The surface covered by the nanobody in this example brings together a short strand, parts of several helices and the adjoining loops of a eukaryotic 50S ribosomal protein L23. It offers aliphatic and aromatic side chains to pack against, backbone groups for hydrogen bonds, and charged residues of both signs.

The target sequence is: MDKYRIVRHPLTTEHAMKKIEDHNTLVFVCDNRASKPQIKKAVKQLYNVDCIKVNTLIRTDGLKKAYVKLKSEDDALEVANAIGII

The nanobody starts as: QVQLQESGGGLVQAGGSLRLSCAASGNTSGIIPMGWYRQAPGKEREFVAGINVLGKTNYADSVKGRFTISRDNAKNTVYLQMNSLKPEDTAVYYCAVIKYDPGEGPRYYDYWGQGTQVTVSS

Structure prediction before any mutation:
């Protein structure tokens, strides 16, 4: 596992799936020290998509959950389908 | 594992064209972006062009309007059409992919080809 990767993996919970469908938003587990600009840059590097905004919170396990809303030209549902999380 | 096979490099005169290919094989599920990078002697490796799962393309400013990335999903192959080549484009060109693996420890992996030399003579 790359200990320096800002975005660790997508979340596939029911709530995360609803964010994809309803809000064009992908949800990720991130390093707890990752800033919003770093997460935005990392998502661009991983997926080549543009983000409107990033909201974060700290999980009880100490990792950061990031809600990454994509610009309208980047379809979160199609991304999720292509990588097999839906 | 993913294997990347680059081809299409060579020697060309300034103003000429080349088309690079990068074929991905092995376990290609979960490949997200595919991209081209280049490294000239004594310089850092730099991004050239990328294409994502949606078909969205992205280019370095230095190649916009001259290079075109495209994808053949059936062949798991990306192409880089390089037109109006300049001596400054001389470099080793690398194909790279990022793969998402949801397995036991979900994570991303970076895979790189071995590179193909492009030389543009004046």
């Amino acid at each position: 596992m790359d200990k320096y990767r800002i975005v660790r993996h997508p979340l596939t919970t029911e709530h995360a799936m609803k964010k994809i469908e309803d809000h064009n938003t992908l949800v990720f587990v991130c390093d707890n020290r990752a800033s919003k600009p770093q997460i935005k840059k990392a998502v661009k590097q991983l997926y080549n998509v543009d983000c409107i905004k990033v909201n974060t919170l700290i999980r009880t396990d100490g990792l950061k959950k990031a809600y990454v809303k994509l610009k309208s030209e980047d379809d979160a549902l199609e991304v999720a389908n292509a990588i097999g999380i839906i | 594992q993913v294997q990347l096979q680059e081809s299409g490099g060579g020697l060309v005169q300034a103003g000429g064209s080349l088309r690079l290919s990068c074929a991905a094989s092995g376990n290609t599920s979960g490949i997200i972006p595919m991209g081209w990078y280049r490294q000239a002697p004594g310089k850092e490796r730099e991004f050239v062009a990328g294409i994502n799962v949606l078909g969205k393309t992205n280019y370095a400013d230095s190649v916009k309007g001259r290079f075109t990335i495209s994808r053949d999903n059936a062949k798991n192959t990306v192409y880089l059409q390089m037109n109006s080549l300049k001596p400054e484009d001389t470099a080793v060109y690398y194909c790279a992919v990022i793969k998402y693996d949801p397995g036991e420890g979900p994570r991303y992996y970076d895979y790189w080809g071995q590179g193909t030399q492009v030389t543009v003579s004046s």

Every structure here is a prediction, and each statement about binding is deduced from those models without any measurement. Residues are numbered sequentially along each chain, not by an antibody scheme. Changes are always in the binder, and each mutant is compared with the parent sequence, meaning the best design so far.

At the outset, the binder's CDR1 loop rests Ile32 against target Tyr47 and Ile83. In CDR2, Asn52 hydrogen bonds to the backbone of target Tyr47 and Asn48, Val53 and Leu54 lie against the helix bearing target Val79, and Lys56 forms salt bridges with target Asp50 and Asp74. CDR3 covers target Leu46 and the strand from Arg8 to Pro10.

The first mutant has proline in place of Asp110, in CDR3, and is predicted to bind far more weakly. The aspartate has no stable contact with the target, yet with proline the nanobody cannot be placed reliably. Lost contacts do not explain this, although proline's restricted backbone may disturb the loop.

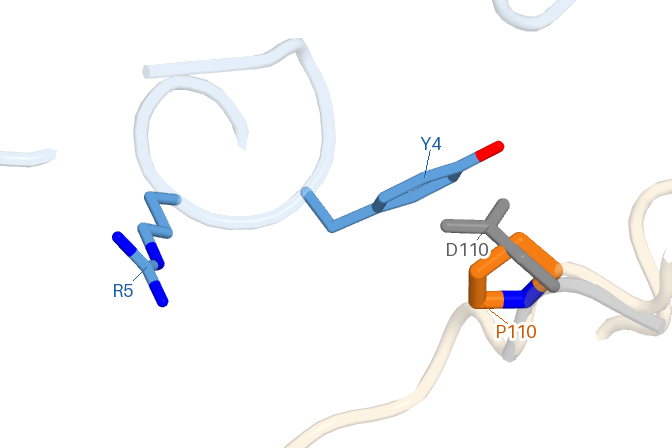
Proline (orange) in place of Asp110 (gray), with target Tyr4 and Arg5 in blue. Throughout, dashed lines are the polar contacts of just the one model drawn; the discussion ignores those that don't recur across predictions.

Valine in place of Arg107, also in CDR3, is predicted to be severely damaging. The arginine only grazes target Arg8, but the mutant has no dependable binding orientation. So slight a contact hardly accounts for the loss, and an effect on loop shape is possible.

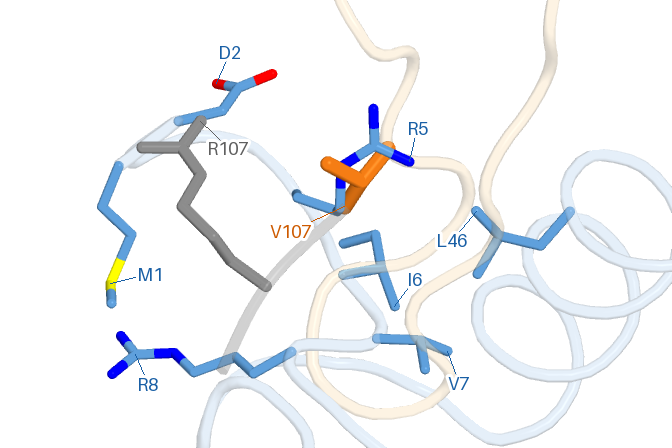
Valine in place of Arg107, overlaid on the parent's pose, with target residues including Arg5, Val7 and Arg8.

In CDR2, lysine in place of Thr57 is predicted to weaken binding greatly. The threonine lies just within reach of target Asn48, and no convincing complex forms once it is replaced. A long, positive side chain next to binder Lys56 may be unfavorable, but the contacts leave the cause open.

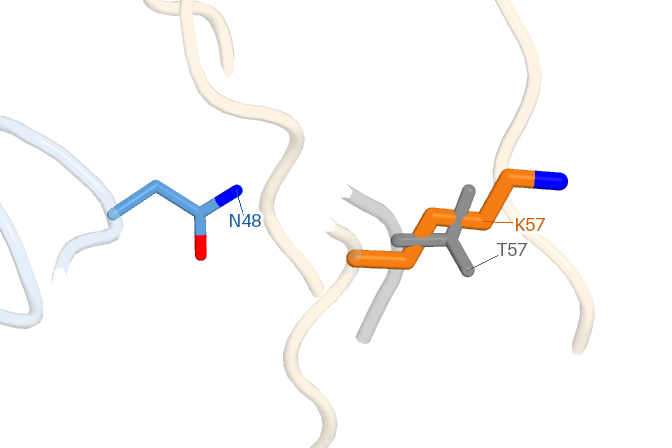
Lysine in place of Thr57, beside target Asn48.

Leucine in place of Pro33, in CDR1, is predicted to be advantageous. Proline packs against target Leu46, whereas leucine brushes Gln45, Leu46 and Asn48. Tighter packing at this position is therefore not the evident cause, and leucine may instead let the neighboring loops settle differently. This mutant becomes the parent sequence.

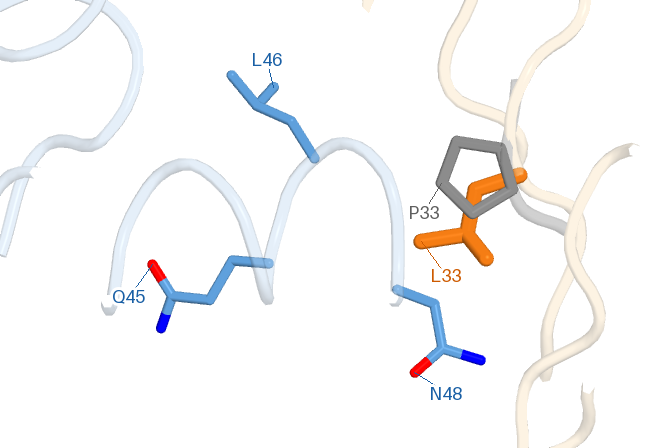
Leucine in place of Pro33, with target Gln45, Leu46 and Asn48.

With asparagine in place of Tyr100, predicted binding falls sharply. This CDR3 tyrosine lies against target Pro10, Ile83 and Ile85, and the mutant finds no reliable position on the target. A small polar amide is probably a poor substitute for a broad ring spanning these nonpolar side chains.

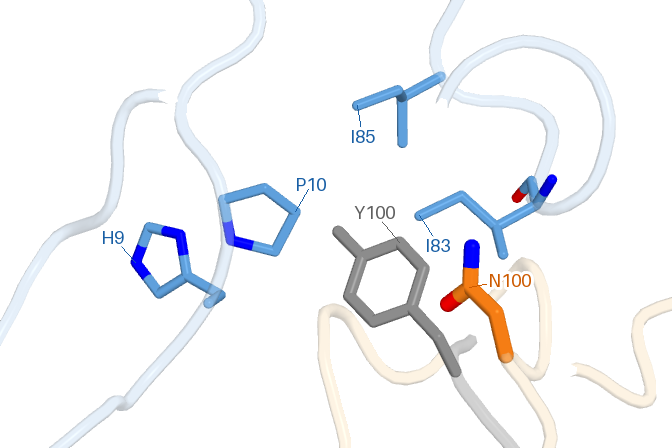
Asparagine in place of Tyr100, overlaid on the parent's pose, with target His9, Pro10, Ile83 and Ile85.

Proline in place of Asp110, now tried with Leu33 present, is predicted to strengthen binding. In this parent the aspartate both hydrogen bonds to target Tyr4 and packs against it. Proline gives up the hydrogen bond but keeps the packing, and its nonpolar ring plausibly suits the aromatic neighbor. The change is carried forward. Only residue 33 distinguishes this background from the one in which the same proline fails, so a change in one loop can reverse the effect of a change in another.

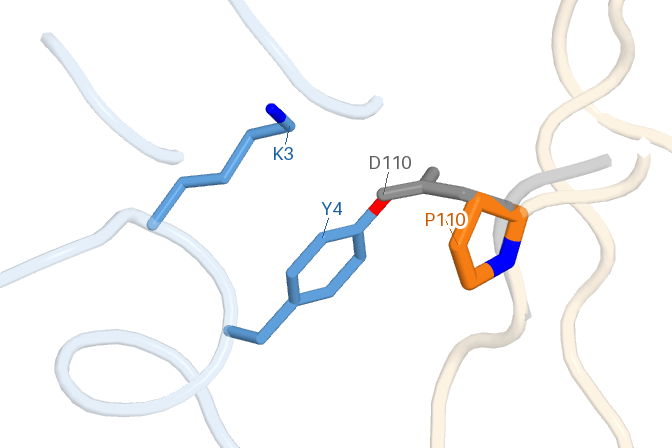
Proline in place of Asp110, with target Lys3 and Tyr4.

Elsewhere in CDR3, proline in place of Ile98 is predicted to be highly damaging. Isoleucine sits against target Leu46, while proline only skims Leu46 and Tyr4. The interface also rearranges: binder Ile32 gains target Ala82, and Tyr100 trades target Ile85 for His9, while binder Val53 and Tyr108 lose target Val79 and His9, respectively. Both shorter reach and a constrained backbone may contribute.

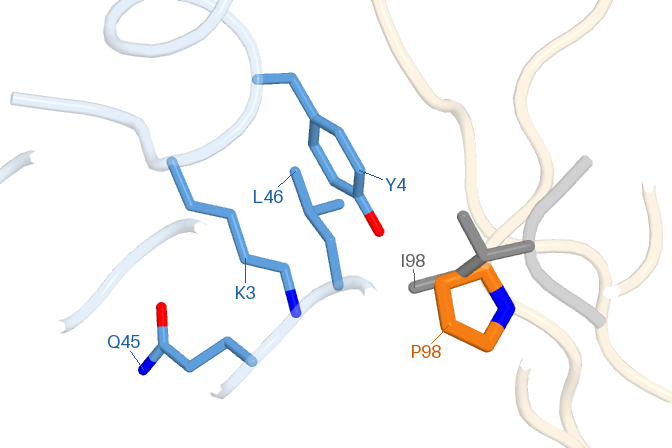
Proline in place of Ile98, with target Lys3, Tyr4, Gln45 and Leu46.

Phenylalanine in place of Ile98 is predicted to weaken binding markedly. The contact with target Leu46 gives way to a complex too uncertain to interpret. Since both residues are hydrophobic, the position appears sensitive to size and shape.

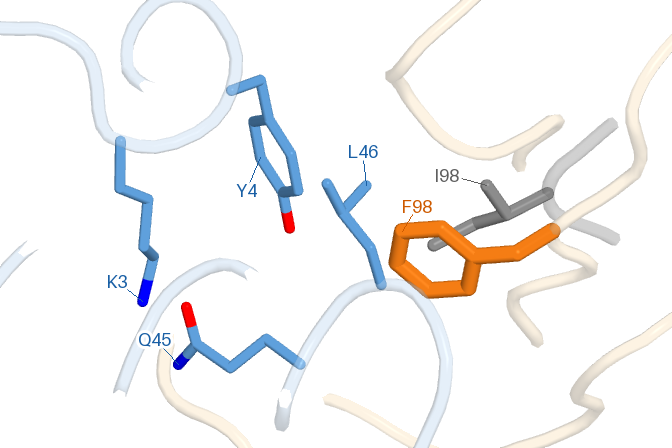
Phenylalanine in place of Ile98, with target Lys3, Tyr4, Gln45 and Leu46.

The next mutant combines leucine in place of Gly30 with valine in place of Tyr108, and the pair is predicted to be advantageous. In CDR1, glycine scarcely reaches target Ile83, whereas leucine covers Ile83, Gly84 and Ile85, a nonpolar patch suited to an aliphatic side chain. In CDR3, tyrosine contacts target Tyr4, Val7, Arg8, His9, Leu46 and Tyr47, with a hydrogen bond to Tyr47. Valine keeps only Arg8 and His9, but forms a backbone-to-backbone hydrogen bond with Arg8, in keeping with its preference for extended strands.

Nearby, binder Val53, Lys56 and Ile98 gain packing against target Ile83, Asn48 and Tyr4, respectively, and binder Leu54 leaves target Asp74. Neither change is tested alone, so the benefit cannot be assigned to either. Both enter the parent sequence.

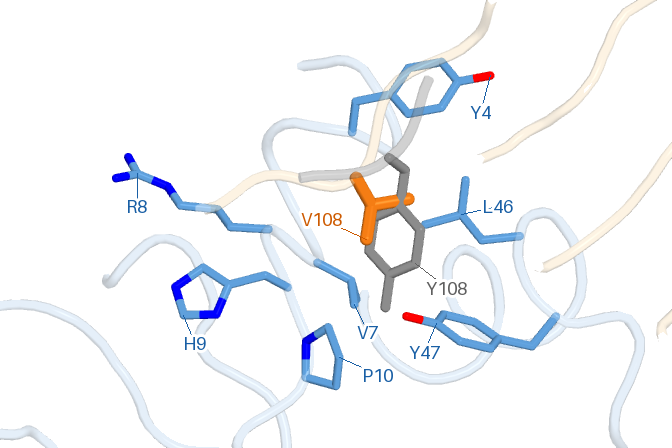
Valine in place of Tyr108, with target residues including Tyr4, Arg8, His9, Leu46 and Tyr47.

Isoleucine in place of Leu30, together with leucine in place of Asn58, is predicted to be very damaging. Residue 30 retains target Ile83 but loses Gly84 and Ile85. In CDR2, Leu58 packs against target Lys44 and Asn48, where asparagine only grazes Asn48. The nanobody shifts, and its Ile32 loses target Ile83. Either change could be responsible, and the new packing evidently does not compensate.

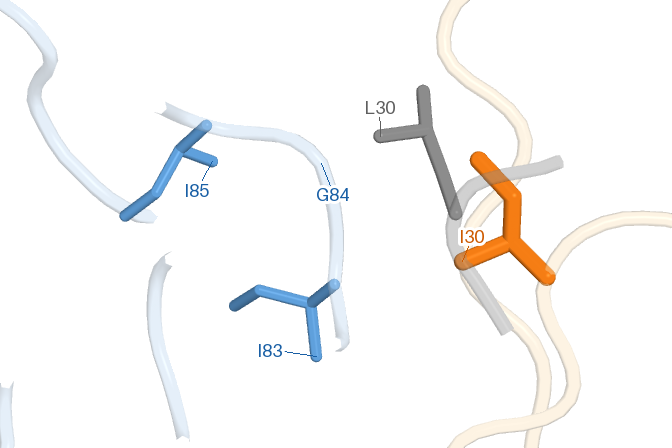
Isoleucine in place of Leu30, with target Ile83, Gly84 and Ile85.

Glutamate in place of Pro106 is predicted to be tolerated, leaving binding about the same. Either residue at this CDR3 position rests against target His9, which suggests that the contact does not require the proline ring. With no clear gain, the parent sequence keeps proline.

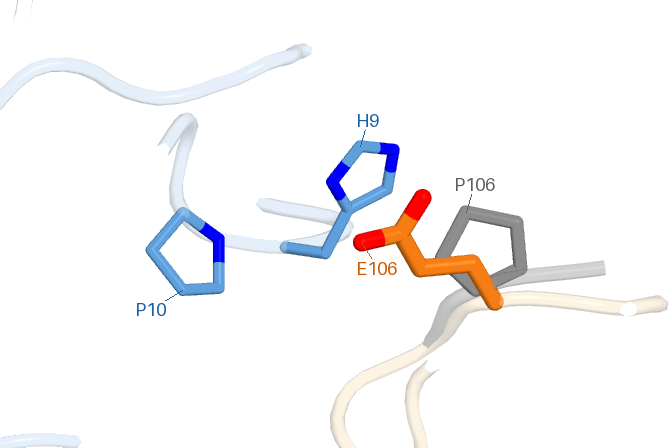
Glutamate in place of Pro106, with target His9 and Pro10.

Histidine in place of Leu54 brings a large drop in predicted binding. The CDR2 leucine packs against target Glu78 and Val79, and the mutant has no trustworthy docking arrangement. A flat, more polar ring may fit this helix surface less well than an aliphatic side chain.

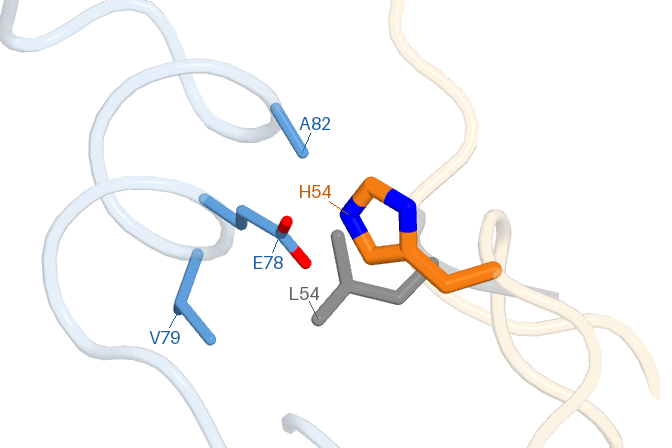
Histidine in place of Leu54, with target Glu78, Val79 and Ala82.

Leucine in place of Ile32 and tyrosine in place of Leu54 are together predicted to be severely damaging. In the parent, Ile32 bridges target Tyr47 and Ile83, and Leu54 meets target Glu78 and Val79. The mutant cannot be positioned with any certainty. This is consistent with rings being unsuitable at position 54, but the altered branching at position 32 could also be the cause.

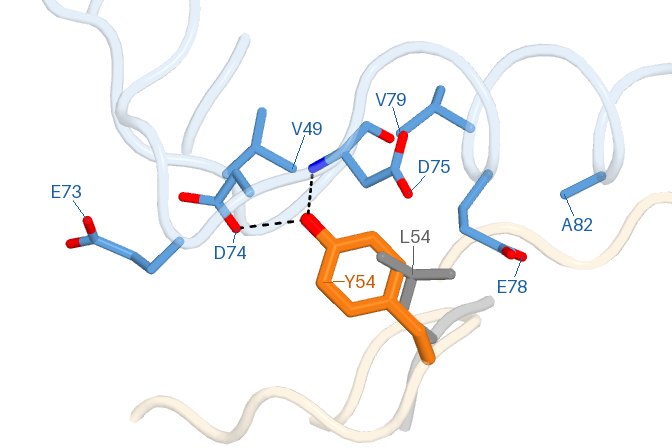
Tyrosine in place of Leu54, with target residues including Asp74, Glu78, Val79 and Ala82.

Phenylalanine in place of both Ile98 and Tyr109 is predicted to weaken binding greatly. Phe98 keeps the isoleucine's contacts with target Tyr4 and Leu46 and adds Lys3, while residue 109 loses its faint contact with Tyr4. Binder Leu33 gains packing against target Leu46, and new hydrogen bonds join binder Tyr37 to target Lys3 and binder Pro106 to target His9. However, binder Leu30 and Val53 lose target Ile83 and Val79, respectively. Those hydrophobic contacts may matter more than the additions, and Phe98 has already fared badly alone in an earlier parent.

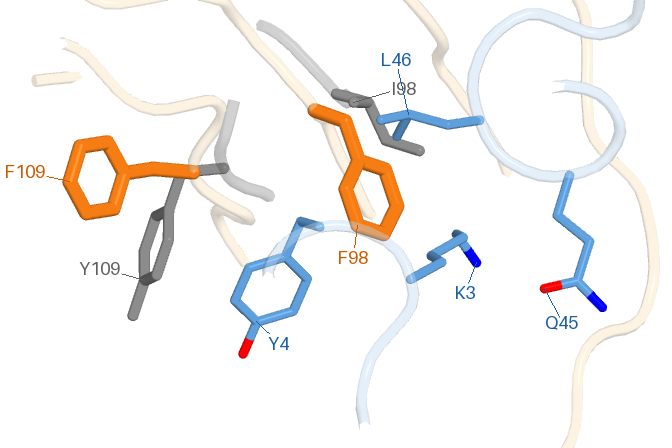
Phenylalanine in place of Ile98 and Tyr109, with target Lys3, Tyr4, Gln45 and Leu46.

Alanine in place of Leu33 is predicted to be strongly damaging. Leucine lightly touches the target from Gln45 through Asn48, and alanine brushes only Leu46 and Asn48. Binder Tyr37 gains a hydrogen bond to target Lys3, Leu54 reaches target Ala82, and Lys56 is no longer near the like charge of target Lys44. Yet binder Leu30 and Val53 again lose target Ile83 and Val79. Leu33 may thus act as a spacer that helps seat the other residues.

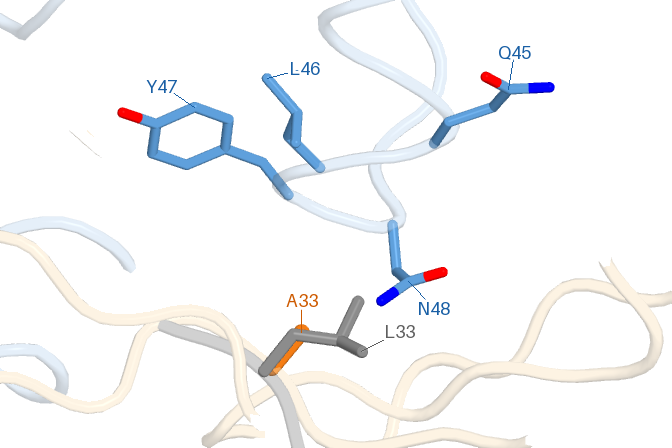
Alanine in place of Leu33, with target Gln45, Leu46, Tyr47 and Asn48.

With phenylalanine in place of Leu33, binding is predicted to be far weaker. Leucine's light contacts with target Gln45 through Asn48 give way to a model with no settled binding mode. If alanine is too small here, the aromatic ring may be too bulky or rigid.

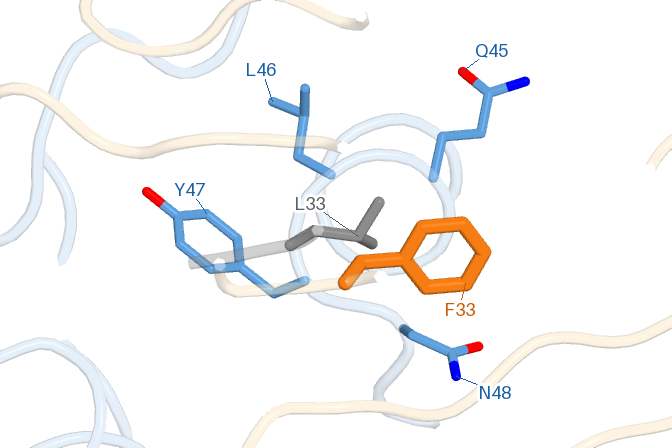
Phenylalanine in place of Leu33, with target Gln45 through Asn48.

Glycine in place of Arg107 is predicted to weaken binding severely. The arginine makes only glancing contact with target Arg8 and His9, but without it the nanobody's placement is again uncertain. Valine and glycine have very different backbone preferences and both fail, so arginine may support the conformation of CDR3 in a way its target contacts do not reveal.

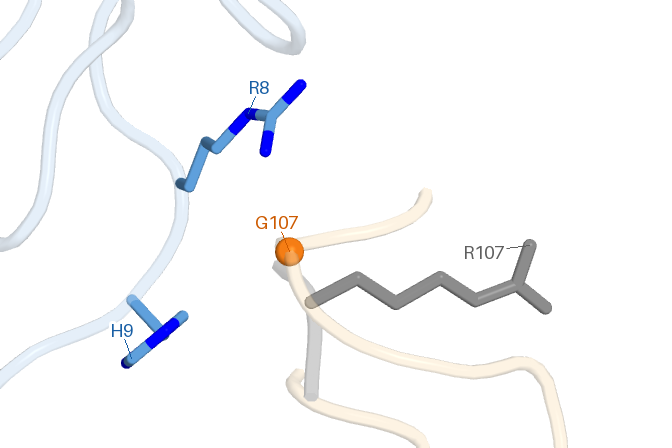
Glycine in place of Arg107, with target Arg8 and His9.

Proline in place of Leu33, which restores the starting residue, is predicted to be highly damaging. Where leucine skirts target Gln45 through Asn48, proline now yields no credible complex, although it packs against Leu46 in the starting design. The changes adopted since then may depend on Leu33, as the two tests of Pro110 suggest.

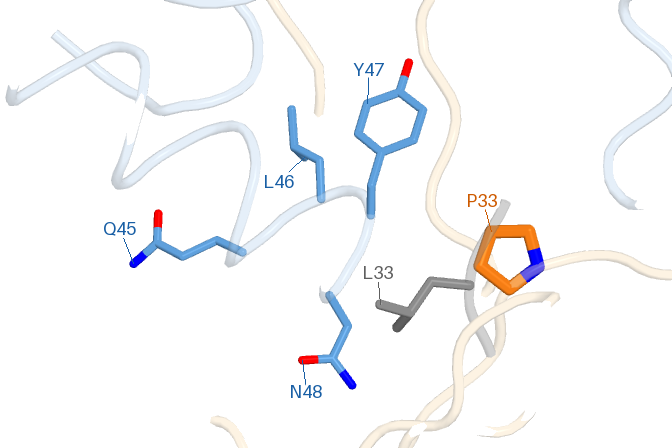
Proline in place of Leu33, overlaid on the parent's pose, with target Gln45 through Asn48.

The best design overall has leucine in place of both Gly30 and Pro33, valine in place of Tyr108 and proline in place of Asp110. It is predicted to bind far better than the starting nanobody, and its interface is modelled with confidence.

Its sequence is: QVQLQESGGGLVQAGGSLRLSCAASGNTSLIILMGWYRQAPGKEREFVAGINVLGKTNYADSVKGRFTISRDNAKNTVYLQMNSLKPEDTAVYYCAVIKYDPGEGPRVYPYWGQGTQVTVSS

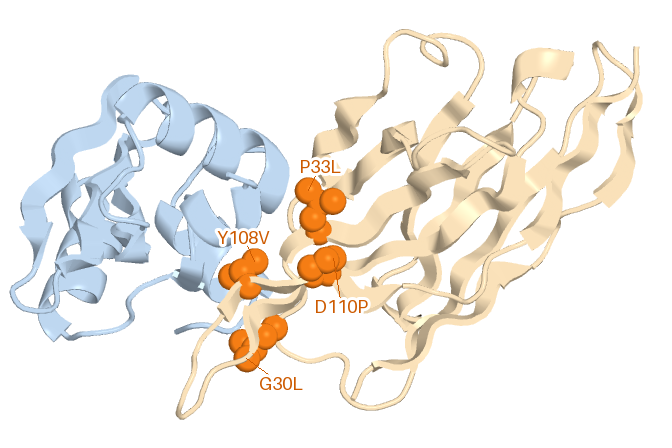
The whole final complex, with the target in pale blue, the binder in pale orange and the side chains that differ from the start as orange spheres.

Against this target, the predictions favor well-fitted hydrophobic coverage of Val79, Ala82, Ile83 and Ile85, supplied by the binder's aliphatic Leu30, Ile32, Val53 and Leu54 and its aromatic Tyr100. They also favor binder Ile98 against target Tyr4 and Leu46, with Pro110 beside Tyr4 provided that position 33 is leucine. Binder Val108 pairs its backbone with target Arg8, and position 106 accepts either proline or glutamate against target His9. The binder's Asn52 hydrogen bonds to the backbone of target Tyr47 and Asn48, and its Lys56 pairs with target Asp50 and Asp74, although neither binder residue is tested by substitution.

The predictions disfavor a small polar residue at binder position 100, proline or phenylalanine at 98, histidine and possibly other rings at 54, and lysine at 57. They also argue for keeping Leu33 and Arg107, however lightly these touch the target, and against accepting new contacts at the cost of packing on target Val79 and Ile83.